User: A tryptophan on one of the target's helices stands out at this site. The target is the MJ1316 RNA cyclic group end recognition domain-containing protein from Pontiella, possibly just one domain of it, and the binder is a nanobody.

Target sequence: METIQQLLNRIRWDENFGRGDFTVGIYDRVKDAVEFQPLENLKQENGNHFSFTVCMEGEIVTIPFHRIRAVRKNGETIWQR

Starting nanobody: QVQLVESGGGLVQAGDSLRLSCAASGRTLSDYDMAWFRQAPGKEREFVAAIDSGGSLTYYADSVRGRFTISKDNAKNTVNLRMNSLKSEDTAIYYCAAISSSNGRFRISERDMDYWGQGTQVTVSS

This is the structural model for those sequences.
């Protein structure tokens, strides 16, 4: 099974596979629920393989990659843990 | 501003190996994701291989996976493409390209690349 890092890298560079609407399911510990964000809302700083940032309600939040529980392409789950 | 210059192209026979190099000037490559693209006569330019700014995360087009290896040499400020088991369909002009990793986006296309080299010709005869 592809790791989340390998999947995101594939989305980044594979022009055909990367075409479409991607959403990322992130576990919210406070709500004890997985919440989906559009991939374009996520940012990764150079060389940071442990966490990413996302803008939530006007705040930039840092979230570890291990909180990603699912990825959807055009509404269809293509990766989950 | 970054200038990219490819080298190492040439005429080889099928089954041979070749190593392309992309030298950067103006800025260090440590801040850039780097990629190789190629364009065969009469075809659209296509992605070949990529490497992240840190040098650890790579991706390859299906057509070259297992035969080509991309790497960075930060001391020389270069990105290299080792091409093994070359085939006639690998004949193309190979371009080095760079995009700033400070962009932070997870999805990019070739239209998003900030800098392009001039290209180096690889010709594989059977």
């Amino acid at each position: 099974m592809e790791t989340i890092q390998q999947l995101l890298n594939r989305i980044r560079w594979d022009e055909n596979f990367g075409r479409g609407d991607f959403t990322v399911g992130i576990y919210d510990r406070v709500k004890d629920a997985v919440e989906f964000q559009p991939l374009e809302n996520l940012k990764q700083e150079n060389g940071n393989h442990f966490s990413f940032t996302v803008c939530m309600e006007g705040e930039i939040v840092t979230i570890p990659f291990h909180r990603i529980r699912a990825v959807r392409k055009n509404g269809e789950t293509i990766w989950q843990r | 501003q970054v200038q990219l210059v490819e080298s190492g192209g040439g005429l080889v026979q099928a089954g041979d190996s070749l190593r392309l190099s992309c030298a950067a000037s103006g800025r260090t490559l440590s801040d850039y994701d780097m990629a190789w693209f190629r364009q065969a006569p009469g075809k659209e330019r296509e992605f070949v291989a990529a490497i992240d700014s840190g040098g650890s995360l790579t991706y390859y087009a299906d057509s070259v996976r297992g035969r080509f290896t991309i790497s960075k040499d930060n001391a020389k400020n270069t990105v290299n493409l080792r091409m093994n088991s070359l085939k006639s369909e690998d004949t193309a002009i190979y371009y080095c390209a760079a995009i700033s990793s400070s962009n932070g986006r997870f999805r990019i296309s070739e239209r998003d690349m900030d800098y392009w080299g001039q290209g180096t010709q690889v010709t594989v005869s059977s």

How should I read the designs?

Expert: All structures and binding effects here are computed, so experiments might disagree. Each design is compared with the template, the best design so far. Numbering runs sequentially along each chain and follows no antibody scheme.

User: Ala50 in the binder's CDR2 rests against that tryptophan, Trp13. Is the target predicted to be bound less tightly after A50P?

Expert: No, about equally tightly, so the template stays. Proline also packs on target Trp13, suggesting that either compact nonpolar residue can serve here.

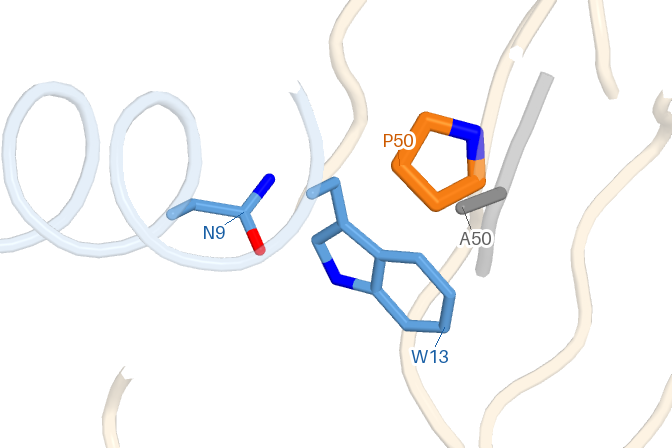
The A50P change near target Asn9 and Trp13, with the old side chain gray, the new one orange and target residues blue. In every panel, a dashed line is a polar contact in that particular model; the text goes by what most predictions agree on, which may be fewer bonds.

User: Binder Ser53, also in CDR2, hydrogen-bonds to Asn46 in a target loop. Is the S53W variant predicted to be the better binder?

Expert: No, it is predicted to be comparable and is not kept. Tryptophan gives up the hydrogen bond and lies against target Gly47, perhaps an even trade.

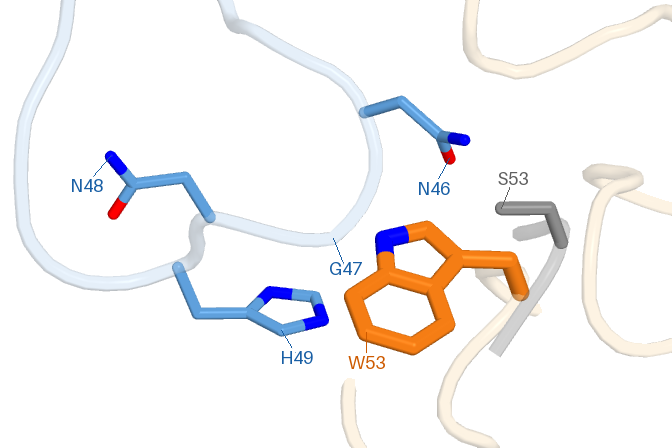
S53W beside target Asn46, Gly47, Asn48 and His49.

User: The binder's Leu57 in CDR2 touches target Asn9, and its Ile108 in CDR3 touches Arg12 and Trp13. Can you tell me whether L57F with I108V improves or worsens predicted binding?

Expert: Neither; the pair looks neutral, and the template stands. Phe57 moves to target His49, while the shorter Val108 keeps only Arg12. The separate effects of these changes are unknown.

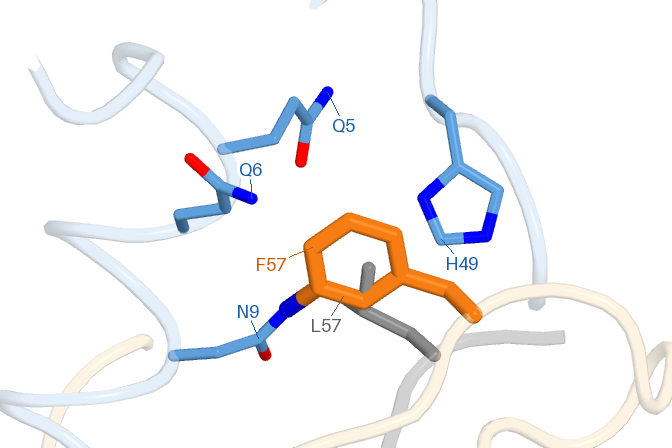
L57F with target Gln5, Gln6, Asn9 and His49.

User: Gly104 in CDR3 forms a backbone-to-backbone hydrogen bond with target Gln44. Do the predictions show looser binding after G104R?

Expert: No, they show tighter binding, and this becomes the template. Arginine keeps the backbone bond and adds a hydrogen bond to target Asn46. That extra hold on the loop may outweigh both the like charge of nearby target Arg12 and the loss of binder Arg105's backbone bond to it.

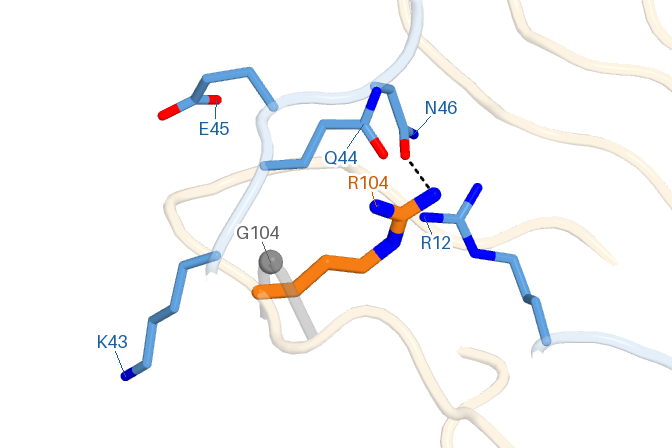
G104R among target Arg12, Lys43, Gln44, Glu45 and Asn46.

User: Arg107 in CDR3 hydrogen-bonds to the backbone of target Gly18. Is R107Q expected to make a better binder?

Expert: Yes, it is predicted to be far better and is carried forward. Glutamine bonds to the backbones of target Gly18 and Gly20 and packs against Ile11, Phe22 and Leu39. A shorter, uncharged side chain probably suits this partly hydrophobic spot while still satisfying its backbone groups. Binder Arg105 also regains its bond to Arg12, and framework Phe47 picks up target Glu15.

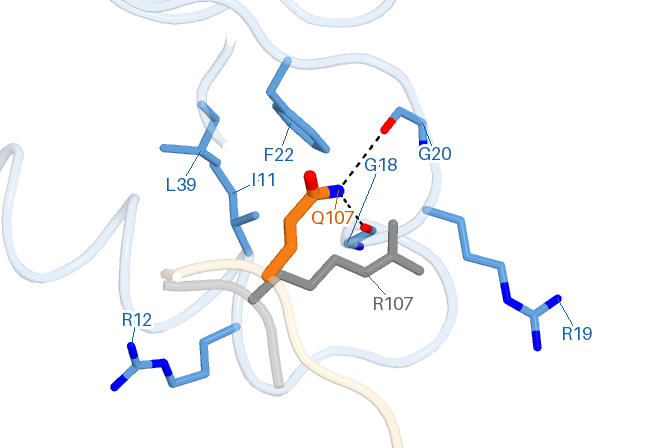
R107Q with target Ile11, Arg12, Gly18, Gly20, Phe22 and Leu39.

User: Asp33 in CDR1 forms a salt bridge with target Arg12. Does D33N improve or worsen modelled binding?

Expert: Neither; it looks neutral, so Asp33 stays. Asparagine only grazes Arg12. The salt bridge may be worth little, or new contacts from binder Tyr59 and Arg104 may compensate.

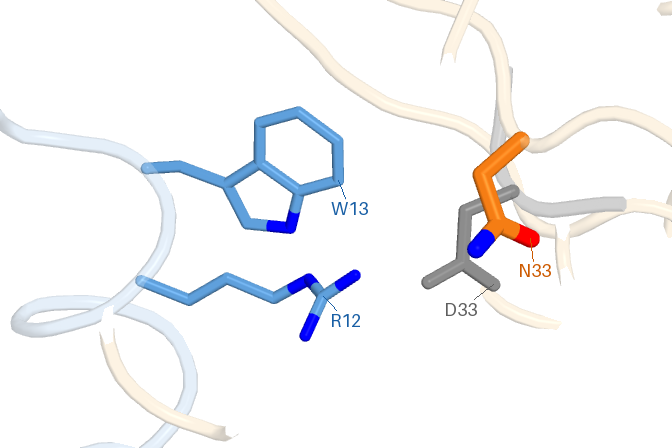
D33N next to target Arg12 and Trp13.

User: Phe106 in CDR3 sits among target Leu8, Leu39, Leu42, Lys43, Gln44, Phe52 and Phe65. Should I expect the target to be held less tightly after F106L?

Expert: Yes, predicted binding is far worse, and the change is dropped. No reliable bound arrangement emerges, so leucine's contacts are unknown. This largely hydrophobic pocket probably needs the size and flat shape of the aromatic ring.

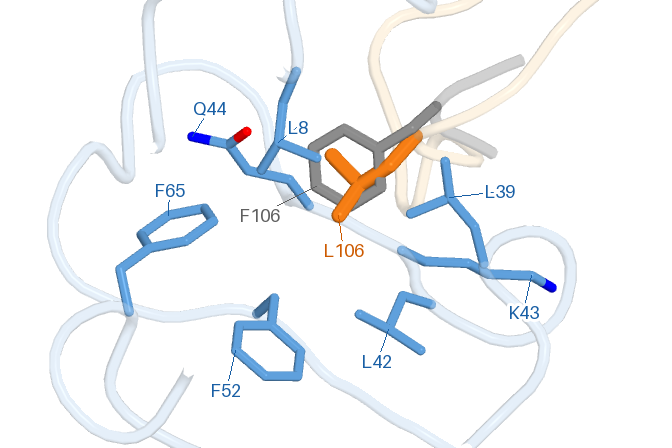
F106L at target Leu8, Leu39, Leu42, Lys43, Gln44, Phe52 and Phe65.

User: Ser101 in CDR3 touches target Asn46 and hydrogen-bonds to it through both backbone and side chain. Is S101A the better binder in the predictions?

Expert: Yes, it is predicted to be better and becomes the template. Alanine keeps the packing and the backbone bond. The contacts don't explain the gain, though the hydroxyl's bond may not have repaid the cost of shedding water.

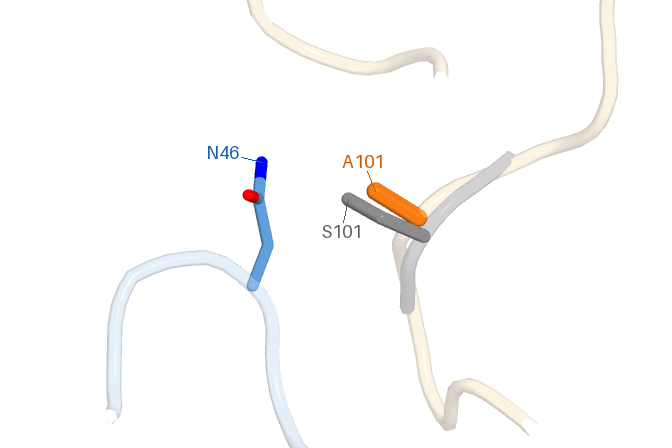
S101A beside target Asn46.

User: Binder Ser53 still hydrogen-bonds to target Asn46. Does S53Y help or hurt predicted binding?

Expert: It hurts, so serine remains. Tyrosine makes new hydrogen bonds to target Gly47, Asn48 and His49, but Asn46 loses its bonds to position 53 and binder Ser30, along with Ala101's packing. The new contacts apparently don't repay that disturbance.

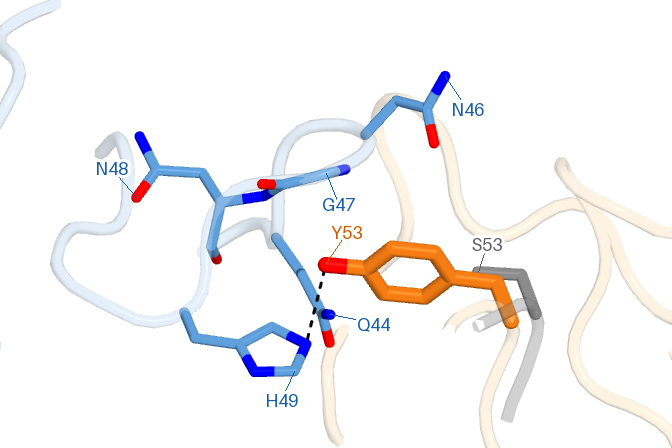
S53Y with target Gln44, Asn46, Gly47, Asn48 and His49.

User: Met113 in CDR3 lies against target Trp13. Is binding predicted to be weaker after M113R?

Expert: Yes, weaker, and the template is unchanged. Arginine forms a salt bridge with target Glu15 and bonds to the Arg12 backbone, but it leaves Trp13. Nonpolar cover for that ring seems to be worth more than the new charge pair.

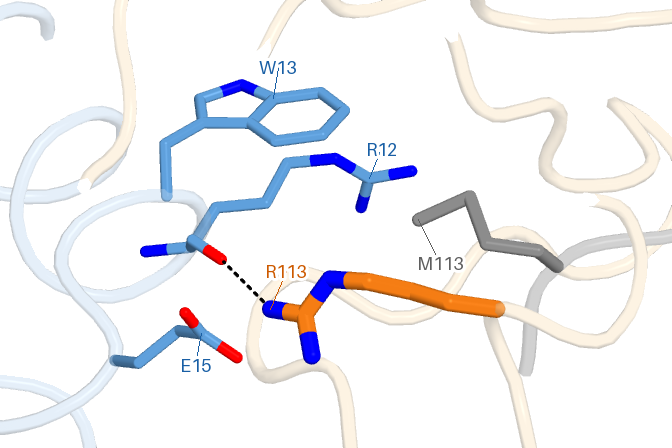
M113R near target Arg12, Trp13 and Glu15.

User: Returning to binder Ser53 and its bond to target Asn46, is the S53T variant predicted to bind better?

Expert: No, it is predicted to be worse and is set aside. Threonine only brushes target Asn46 and Gly47, and binder Ser30 loses its Asn46 bond too. The added methyl may misalign the hydroxyl. Size alone is an unlikely cause, since tryptophan is tolerated on the starting template.

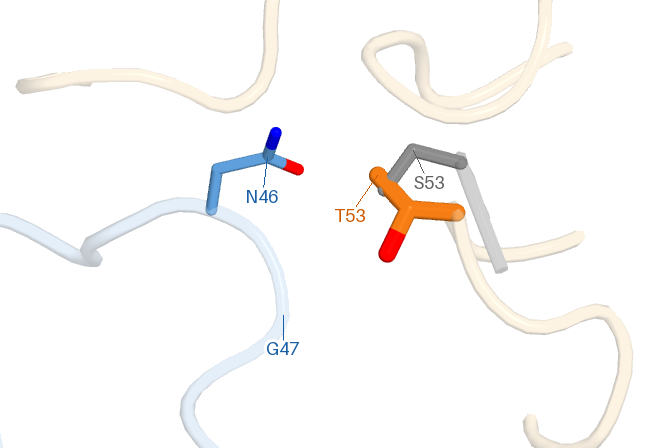
S53T next to target Asn46 and Gly47.

User: Binder Ile108 rests on target Arg12 and Trp13. Can you tell me whether I108L improves or worsens computed binding?

Expert: It worsens it greatly, so isoleucine stays. Leucine touches the same residues, which leaves the size of the drop unexplained, although binder Ser30 and Ser53 lose their bonds to target Asn46. Branching close to the backbone may matter, since valine shares it and is tolerated, albeit alongside L57F on the starting template.

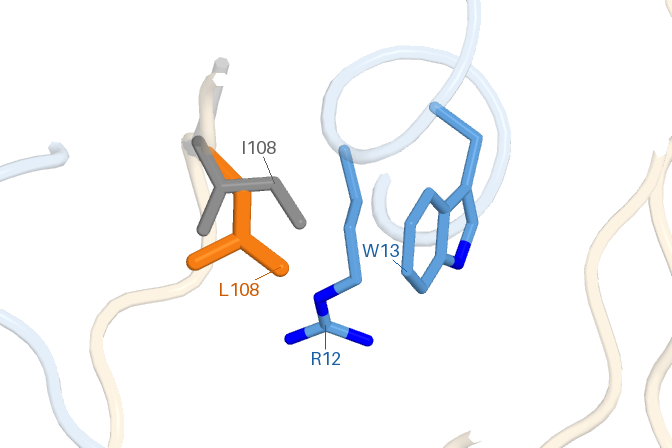
I108L against target Arg12 and Trp13.

User: Tyr59 in CDR2 packs against target Arg10, Trp13 and Asp14, and hydrogen-bonds to Asp14. Is the predicted hold on the target looser after Y59L?

Expert: No, it is about as tight, and the template stands. Leucine loses Asp14 but lies along target Asn9, Arg10 and Trp13. Nonpolar contact with this helix may matter more than the hydroxyl's bond.

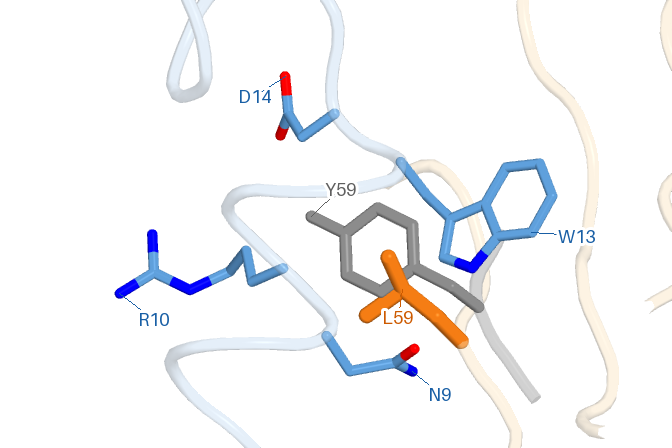
Y59L with target Asn9, Arg10, Trp13 and Asp14.

User: Neither Gly54 in CDR2 nor Arg111 in CDR3 has a lasting contact with the target. Is the variant with G54S and R111S predicted to be the better binder?

Expert: Yes, it is predicted to be better, and both changes enter the template. Ser54 just skims target His49, and Ser111 makes no stable contact. The contacts don't account for the gain, and neither change can be credited alone.

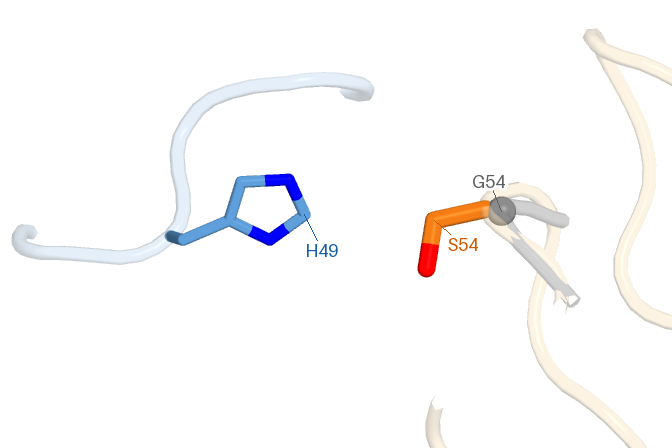
G54S near target His49.

User: Binder Tyr59 still meets target Arg10, Trp13 and Asp14. Does Y59K improve or worsen predicted binding?

Expert: It worsens it and is not adopted. Lysine bonds to the target's Arg12 backbone and packs on Trp13 and Glu15, while binder Ala35 and Phe47 lose Trp13. The binder seems to shift, disturbing the tryptophan's nonpolar surroundings.

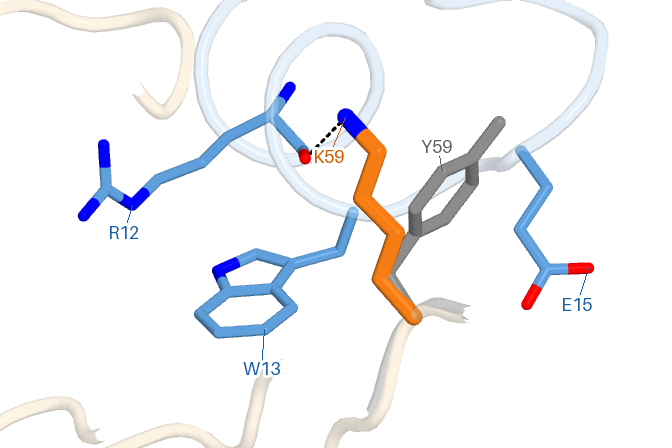
Y59K with target Arg12, Trp13 and Glu15, the old binder laid onto the new pose.

User: With Y59Q replacing that same tyrosine, is the target expected to be bound less tightly?

Expert: Yes, less tightly, so tyrosine is retained. Glutamine makes the same contacts as lysine, and binder Ala35 and Phe47 again lose target Trp13. Since glutamine is uncharged and leucine is tolerated, the likely problem is a flexible polar side chain here.

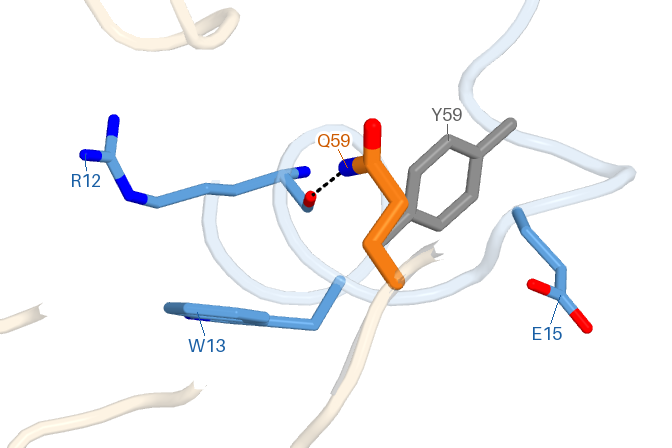
Y59Q with target Arg12, Trp13 and Glu15, the old binder laid onto the new pose.

User: Which design is best overall?

Expert: The one carrying G54S, S101A, G104R, R107Q and R111S. It is predicted to bind far better than the starting nanobody, with a confidently modelled interface.

Final sequence: QVQLVESGGGLVQAGDSLRLSCAASGRTLSDYDMAWFRQAPGKEREFVAAIDSSGSLTYYADSVRGRFTISKDNAKNTVNLRMNSLKSEDTAIYYCAAISASNRRFQISESDMDYWGQGTQVTVSS

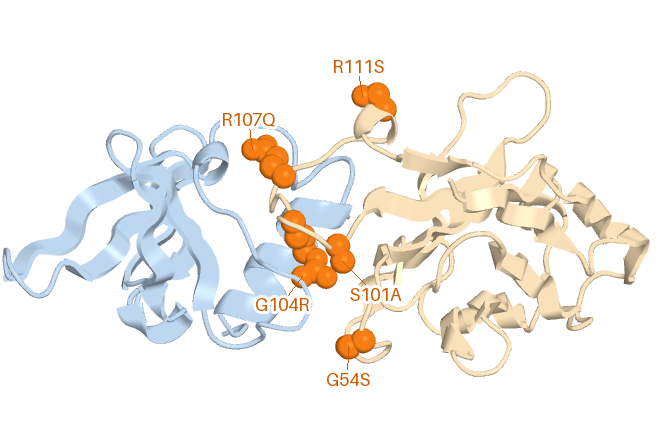
The whole final complex, with the target pale blue, the binder pale orange and side chains that differ from the start as orange spheres.

User: What does this target want from a binder?

Expert: The predictions favor an aromatic anchor, binder Phe106, in the pocket lined by target Leu8, Leu39, Leu42, Phe52 and Phe65. Beside it, they favor an uncharged glutamine at 107 that bonds to the target's Gly18 and Gly20 backbones.

Around target Trp13 they favor mostly nonpolar side chains, supplied by binder Ala35, Phe47, Ala50, Tyr59, Ile108 and Met113. Along the target loop from Lys43 to Asn46, they favor arginine at binder position 104, alanine at 101 and serine at 53. Serines at 54 and 111 are favored as a pair, for unclear reasons.

They argue against leucine at binder positions 106 or 108, lysine or glutamine at 59, arginine at 113, and tyrosine or threonine at 53. Extra hydrogen bonds or salt bridges are not predicted to pay when they cost the packing on target Trp13 and the bonds to Asn46, or even those bonds alone.